# Designing a minibinder against the cyclophilin CYP18-2

The surface our binder covers on CYP18-2, a peptidyl-prolyl cis-trans isomerase, is built from strands, loops and a short helical stretch. It presents an aromatic ring and aliphatic side chains among charged and polar groups. The binder, 76 residues long, meets it with two helices.

Target: MSARPEGSPPEVTLETSMGPFTVEMYYKHSPRTCRNFLELSRRGYYDNVLFHRIVKDFIVQGGDPTGTGRGGESIYGSKFEDEINKELKHTGAGILSMANAGPNTNGSQFFITLAPQPSLDGKHTIFGRVCRGMEVIKRLGSVQTDNTDRPIHEVKILRTKVID

Starting binder: SREELERLLREYQAADAAYEEYVIIVEVRQRLADENGGPTSEYGRKKLHNARNAAANAERMKELLPKVLAAARRVQ

The predicted pose of the binder on its target:
Amino acid sequence: MSARPEGSPPEVTLETSMGPFTVEMYYKHSPRTCRNFLELSRRGYYDNVLFHRIVKDFIVQGGDPTGTGRGGESIYGSKFEDEINKELKHTGAGILSMANAGPNTNGSQFFITLAPQPSLDGKHTIFGRVCRGMEVIKRLGSVQTDNTDRPIHEVKILRTKVID
Amino acid sequence: SREELERLLREYQAADAAYEEYVIIVEVRQRLADENGGPTSEYGRKKLHNARNAAANAERMKELLPKVLAAARRVQ
Repeated sequence: MSARPEGSPPEVTLETSMGPFTVEMYYKHSPRTCRNFLELSRRGYYDNVLFHRIVKDFIVQGGDPTGTGRGGESIYGSKFEDEINKELKHTGAGILSMANAGPNTNGSQFFITLAPQPSLDGKHTIFGRVCRGMEVIKRLGSVQTDNTDRPIHEVKILRTKVID
Repeated sequence: SREELERLLREYQAADAAYEEYVIIVEVRQRLADENGGPTSEYGRKKLHNARNAAANAERMKELLPKVLAAARRVQ
């Protein structure tokens, strides 16, 4: 492992059942959201957590330890506020963004885009991007799913590693 | 009470967010169906499922709105 340049954004590698990928954090744009994700990753909160919802050409979603889509808690002990930046848009595949249930309901669930999603702009906190392992994201996005968009054969995060 | 109003608002906002997301997915699946066998394809069938879910959430919002308004009046 080589030393990273000063000022490099923090990164997290998610080792998945379909291979590893690495995201880089937009901590200057979304500091509370990035802190939450980094700390949950350090704690192993995402270990063995499913990608419970995958919609082809739309998103890969995970980060709920219950695997139901209704769970997941933040490090702040409750849901927390959005960090919307007008400069950040869901412009392509590989954007890391927070799942929610309406305004200011962030917990632990996140998604990665599989294609441009301008309809999500202004509604979800963008807090990073895939910087390595995009082929793993494409593989995850291609798994067979049922009518509720749950993978038929489970795919999951095995462990996470924070690189800061 | 204020707690009841907040709960109803959260339910309304959740239904609205779900509705909007299902509409987006319907659009994605319509494009895939057009390219891959039309409305009877896997993509067309899944589109119909998402459209039903969008409609269910729209109906939920319609049910919740008068309750939200009534609760808001009681807080005032």

Every structure and every effect on binding described here is a computational prediction, not a measurement. Each candidate adds mutations to the incumbent, the best binder so far, and is compared with it.

## Candidate 1

Consider valine in place of Gln13 and tyrosine in place of Lys46. The predicted call is reduced binding. Gln13, on the first helix, rests against target Pro103, while Lys46, on the second, hydrogen-bonds to target Thr145 and its backbone. Tyrosine may not reproduce those bonds, but the candidate cannot be placed reliably, so its contacts are unknown.

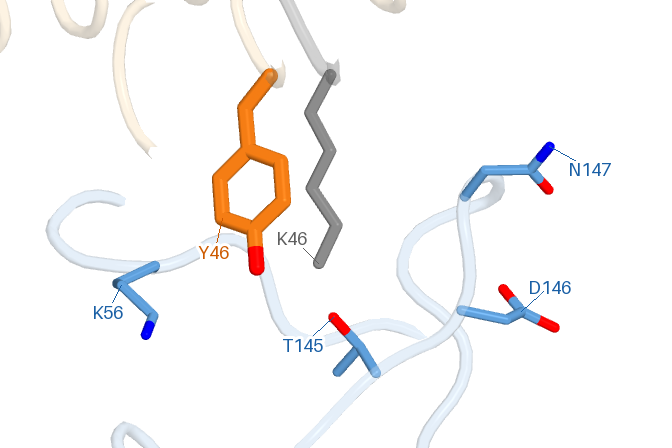
Tyrosine in place of Lys46 near target Thr145 and Asn147, with the old side chain gray, the new one orange and target residues blue. Each close-up shows one of several predicted models, with close polar atoms joined by dashes; some don't hold up in repeat predictions, and the text doesn't count them.

## Candidate 2

Grafting serine in place of Ala17 and methionine in place of Ile24 onto the incumbent loosens its predicted grip. Ala17 grazes target Ala101 and Gly102; Ile24 lies against target Phe58 and Ser119. Methionine stays hydrophobic but is more flexible. With no trustworthy pose, we cannot tell which mutation matters.

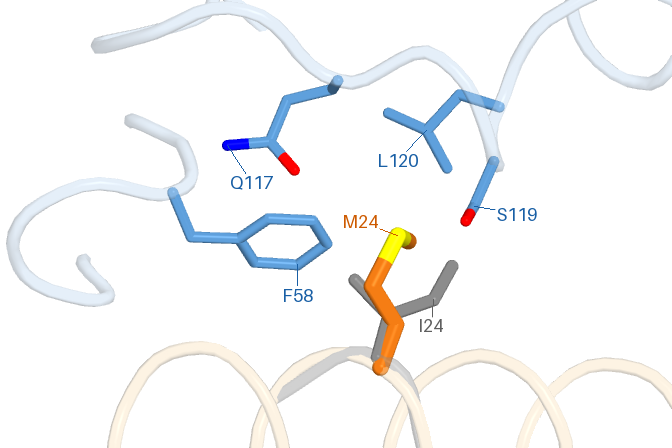
Methionine in place of Ile24, near target Phe58 and Ser119.

## Candidate 3

The binder with phenylalanine in place of Gln13 and glutamine in place of Glu21 is predicted to underperform the incumbent. Glu21 forms a salt bridge with target Arg53 and leans on target Phe58. The pose becomes uncertain, perhaps because glutamine lacks the charge, or because a ring fits poorly beside target Pro103.

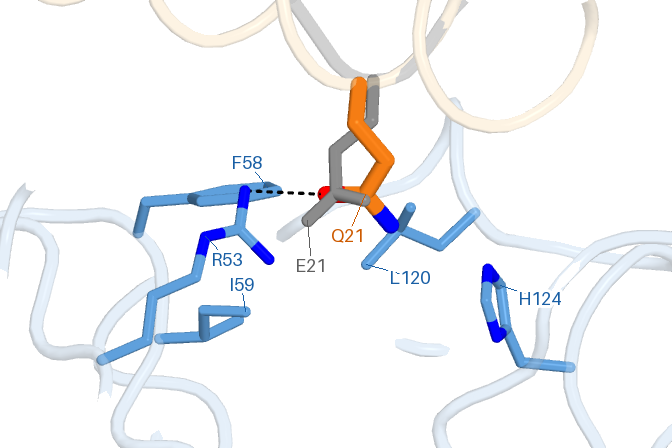
Glutamine in place of Glu21, near target Arg53 and Phe58.

## Candidate 4

Take glutamate in place of Ala17 and alanine in place of Val28. The prediction is weaker binding, with no settled pose. Glutamate brings bulk and charge toward the target's Ala101 loop, while alanine trims a side chain that touches target Asp57. Either could cost the fit.

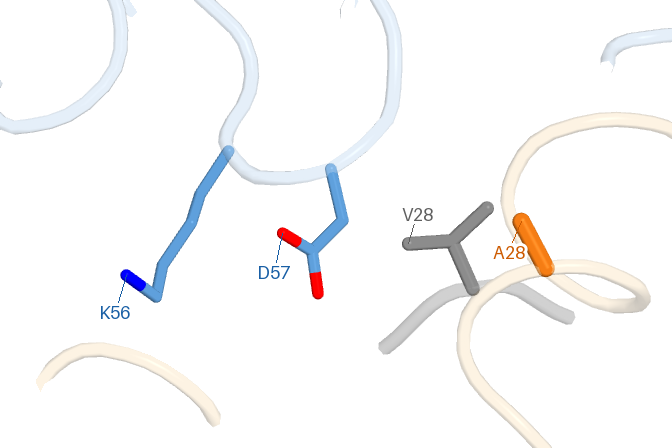
Alanine in place of Val28, laid onto the earlier pose near target Lys56 and Asp57.

## Candidate 5

Adding glutamine in place of Ala14, glutamine in place of Ile25 and methionine in place of Tyr43 loosens the modelled grip. Ala14 skims target Ala101, Ile25 covers target Val55 and Phe58, and Tyr43 lies along target Lys56. No dependable pose emerges; an amide facing that hydrophobic patch is one plausible cause.

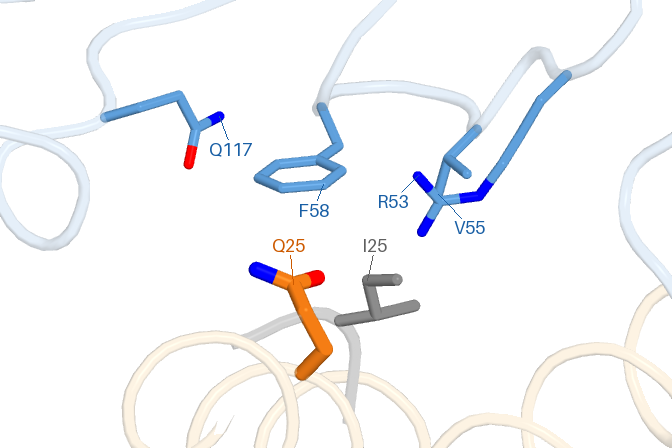
Glutamine in place of Ile25, laid onto the earlier pose near target Val55 and Phe58.

## Candidate 6

With aspartate in place of Leu32 and glutamine in place of Lys46, the binder is predicted to trail the incumbent. Leu32 touches target Asp57, so aspartate could bring like charges together. Glutamine may also fall short of target Thr145, which lysine reaches. The uncertain pose confirms neither idea.

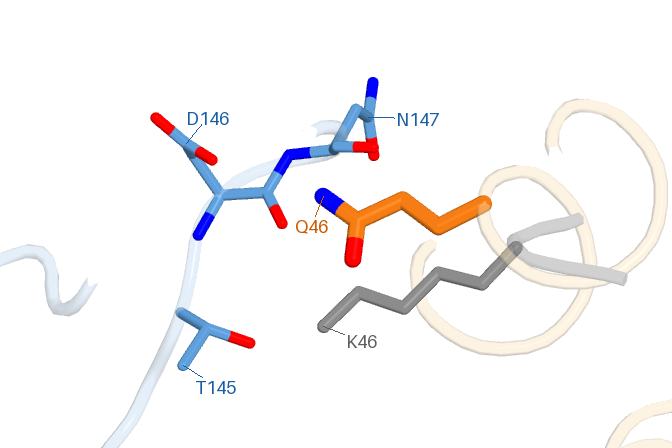
Glutamine in place of Lys46, laid onto the earlier pose near target Thr145 and Asn147.

## Candidate 7

Now consider phenylalanine in place of Gln13, valine in place of Ala17 and lysine in place of His49. The computed call is reduced binding, without a reliable pose. The first two add bulk beside the target loop from Ala101 to Pro103, possibly crowding it. The third removes a ring that contacts target Asn147 and hydrogen-bonds to its backbone.

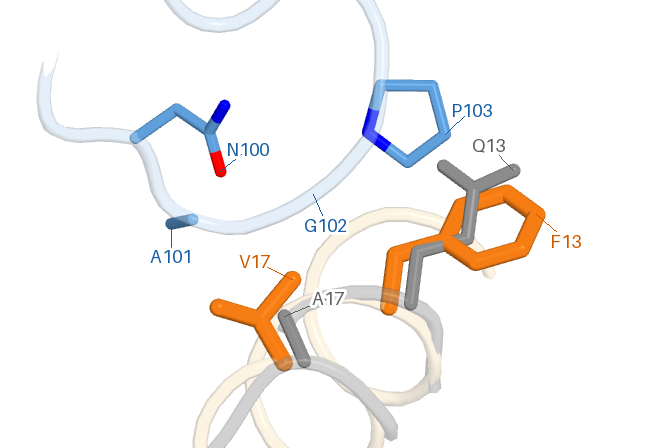
Phenylalanine in place of Gln13 and valine in place of Ala17, laid onto the earlier pose near target Ala101, Gly102 and Pro103.

## Candidate 8

Grafting serine in place of Ile24 and threonine in place of His49 improves the predicted grip. Ser24 keeps isoleucine's contact with target Phe58 and turns simple packing against target Ser119 into a hydrogen bond. Thr49 gives up histidine's hold on target Asn147 and finds no lasting partner. The new bond may outweigh that loss, though neither mutation is tested alone. Both pass into the new incumbent.

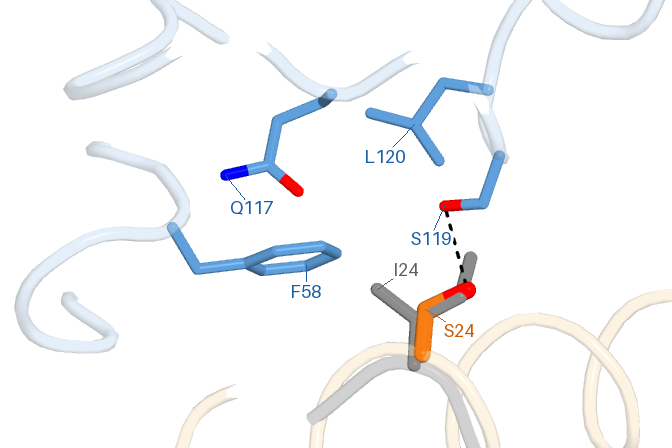
Serine in place of Ile24, near target Phe58 and Ser119.

## Candidate 9

The binder with glutamine in place of Arg29 and histidine in place of Thr49 is predicted to outbind the incumbent by a wide margin. Gln29 replaces arginine's salt bridge to target Asp149 with a hydrogen bond. The restored His49 nestles against target Asn147 and Thr148.

Elsewhere, binder Lys46 gains packing against target Thr145 and binder Asn50 gains a hydrogen bond to target Asp149, while binder Glu21 slips off target Phe58. We may infer that the second helix sits better on this polar loop, but the credit belongs to the pair. Both mutations carry forward.

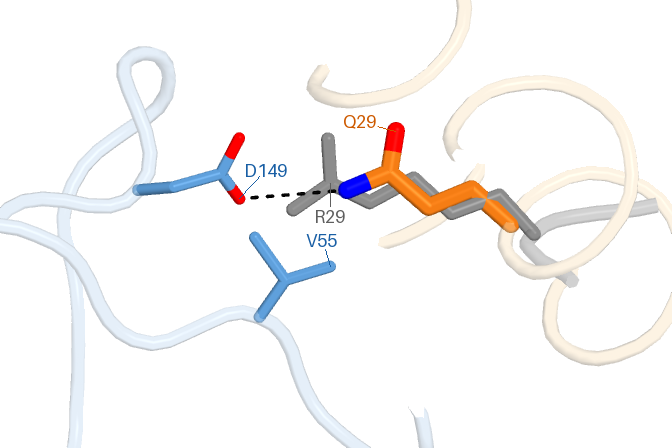
Glutamine in place of Arg29, near target Val55 and Asp149.

## Candidate 10

Take glutamine in place of Ser24 and tyrosine in place of Lys46. The predicted call is sharply reduced binding, with no credible pose. Ser24's bond to target Ser119 is at stake, as is Lys46's hold on target Thr145 and Asn147. Tyr46 also appears in candidate 1, which casts suspicion on it without isolating it.

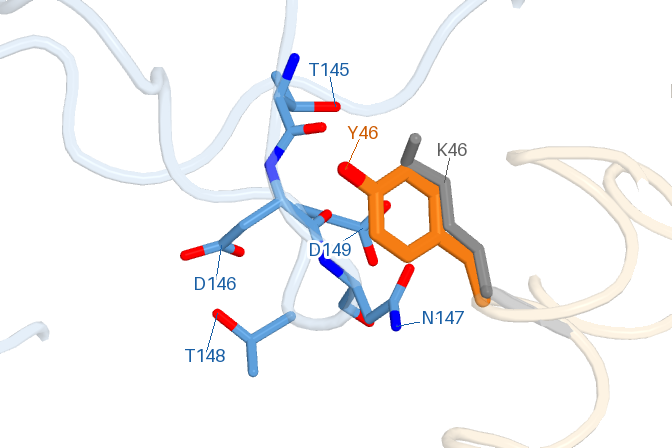
Tyrosine in place of Lys46, laid onto the earlier pose near target Thr145 and Asn147.

## Candidate 11

Introducing asparagine in place of Glu21, serine in place of Val28 and valine in place of Gln29 greatly loosens the modelled grip. Asparagine cannot form a salt bridge with target Arg53, serine offers target Asp57 less packing surface, and valine's side chain cannot hydrogen-bond to target Asp149. The pose is unresolved, and any of these could contribute.

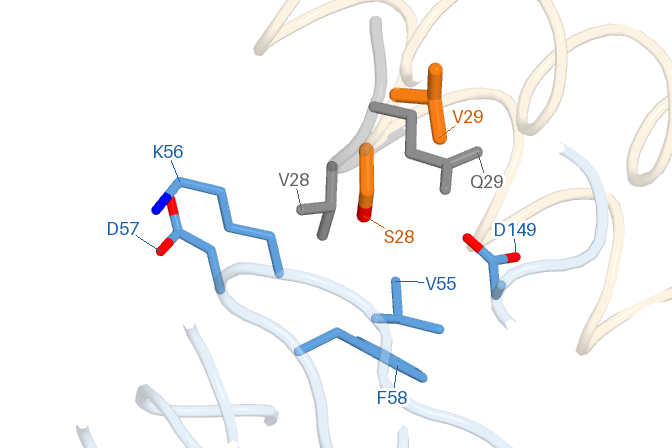
Serine in place of Val28 and valine in place of Gln29, laid onto the earlier pose near target Asp57 and Asp149.

## Candidate 12

The binder with glutamine in place of Glu21 and phenylalanine in place of Arg31 is predicted to fall far below the incumbent, and its placement is uncertain. Arg31 has no persistent target contact here, so losing the charge opposite target Arg53 is the readier explanation, although the new ring could also interfere.

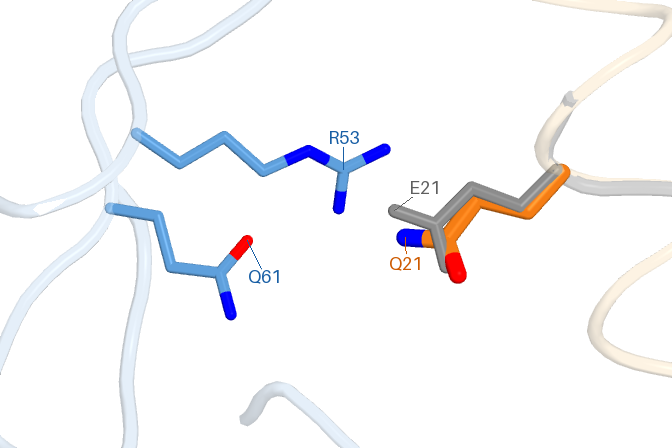
Glutamine in place of Glu21, laid onto the earlier pose near target Arg53 and Gln61.

## Candidate 13

Consider threonine in place of Glu21 and tryptophan in place of Ile25. The prediction is much weaker binding. Threonine lacks the reach and charge to pair with target Arg53, and tryptophan may be too large for isoleucine's seat on target Val55 and Phe58. No firm pose is available to check this.

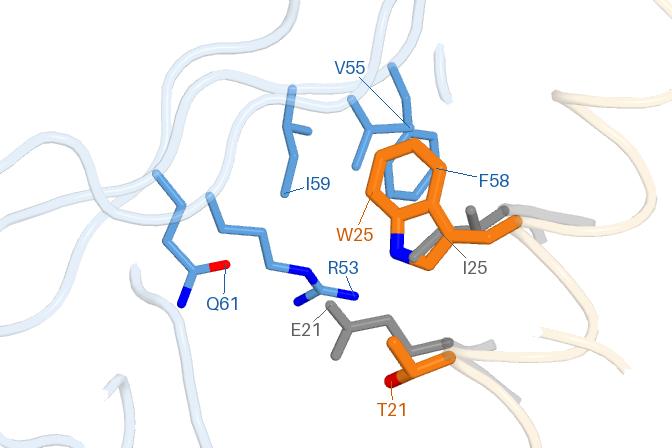
Threonine in place of Glu21 and tryptophan in place of Ile25, laid onto the earlier pose near target Arg53, Val55 and Phe58.

## Candidate 14

Grafting alanine in place of Glu20, leucine in place of Glu21 and alanine in place of Leu32 severely loosens the predicted grip. The glutamates pair with target Lys123 and Arg53 respectively, and Leu32 now lies against target Lys56. Stripping away both charges and shortening the leucine plausibly explains the lack of a convincing pose.

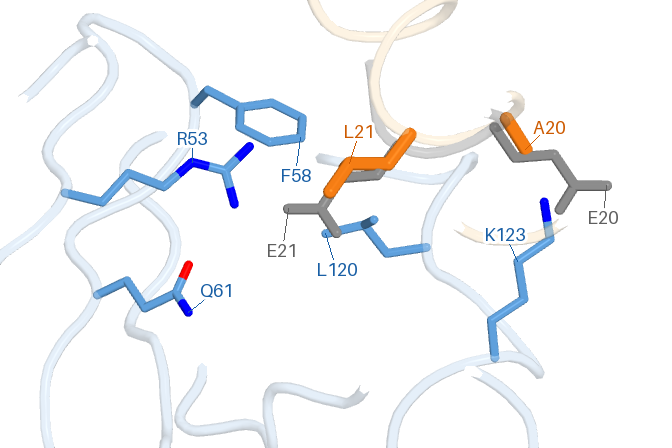
Alanine in place of Glu20 and leucine in place of Glu21, laid onto the earlier pose near target Arg53 and Lys123.

## Candidate 15

With aspartate in place of Glu21 and phenylalanine in place of Arg31, the binder is expected to underperform the incumbent heavily, with no reliable placement. Aspartate keeps the charge but is one carbon shorter, suggesting that reach to target Arg53 also matters. However, Phe31 is shared with candidate 12 and could account for both results.

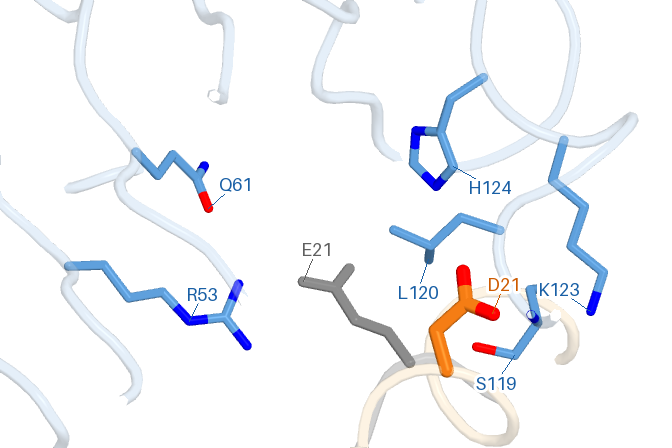
Aspartate in place of Glu21, laid onto the earlier pose near target Arg53 and Gln61.

## Candidate 16

Take leucine in place of Gln13, tyrosine in place of Leu32 and proline in place of Asn50. The computed call is greatly reduced binding, and the pose is unclear. Gln13 only brushes target Gly102 and Pro103, and tyrosine adds bulk beside target Lys56. Proline is the likeliest cause, since it forfeits the hydrogen bond to target Asp149 and tends to disrupt helices.

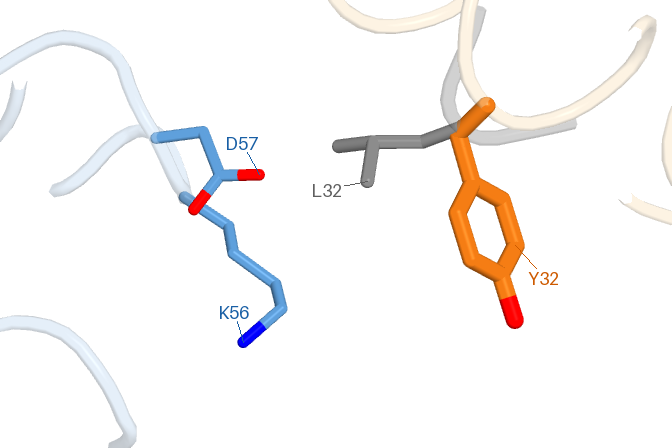
Tyrosine in place of Leu32, laid onto the earlier pose near target Lys56 and Asp57.

## Candidate 17

Grafting lysine in place of Asp16, leucine in place of Ser24 and lysine in place of Arg45 improves the predicted grip. Position 16 stays clear of lasting target contact, and position 45 still just grazes target Asn147. Leu24 gives up the hydrogen bond but packs against target Phe58, Ser119 and now Leu120. Broader hydrophobic contact may explain the gain, though the charge reversal at position 16 could contribute. All three mutations are kept.

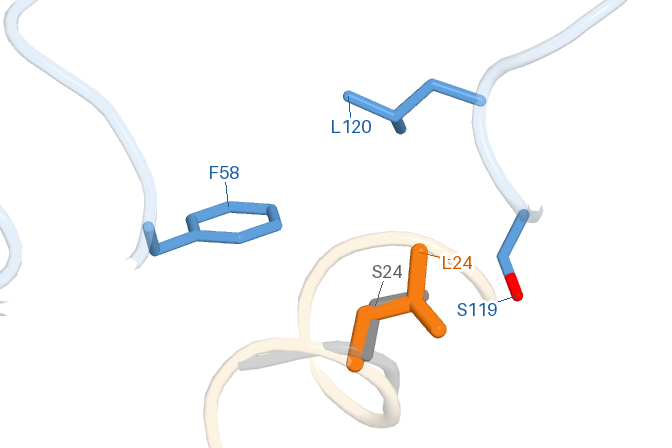
Leucine in place of Ser24, near target Phe58, Ser119 and Leu120.

## The best design

Candidate 17 is the best overall, with a confidently modelled interface and predicted binding far better than the start. It differs from the starting binder by Lys16, Leu24, Gln29 and Lys45. In this model, binder Arg31 also forms a salt bridge with target Asp57.

Final binder: SREELERLLREYQAAKAAYEEYVLIVEVQQRLADENGGPTSEYGKKKLHNARNAAANAERMKELLPKVLAAARRVQ

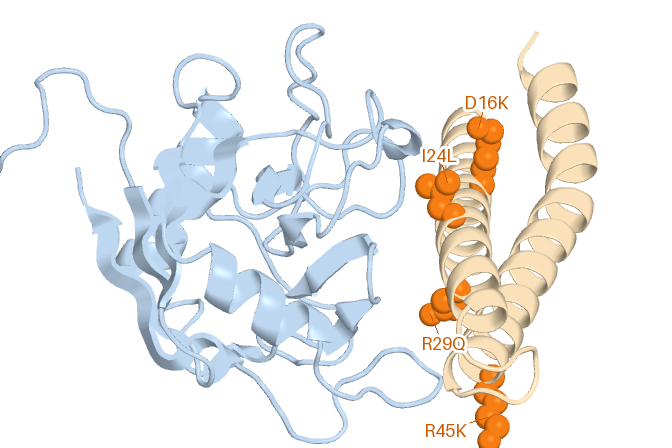
The final complex, with the target pale blue, the binder pale orange and side chains that differ from the start as orange spheres.

## What this target wants

Because mutations always come in groups, preferences at single positions remain inferences. On the binder's first helix, the predictions favor Glu20 and Glu21 opposite target Lys123 and Arg53. They favor medium-sized aliphatic residues nearby: Leu24 and Ile25 around target Phe58, with Val28 and Leu32 against target Asp57 and Lys56. Position 24 also accepts serine, so fit may matter more there than hydrophobicity alone.

Against the target loop from Thr145 to Asp149, the predictions favor polar side chains: binder Gln29, Lys46, His49 and Asn50. Binder Gln13 and Tyr43 complete the edges, at target Pro103 and Lys56.

The computed results argue against replacing binder Glu21 or Lys46, enlarging Ala17, making position 25 polar or very bulky, placing an acid at position 32, or putting proline into the second helix.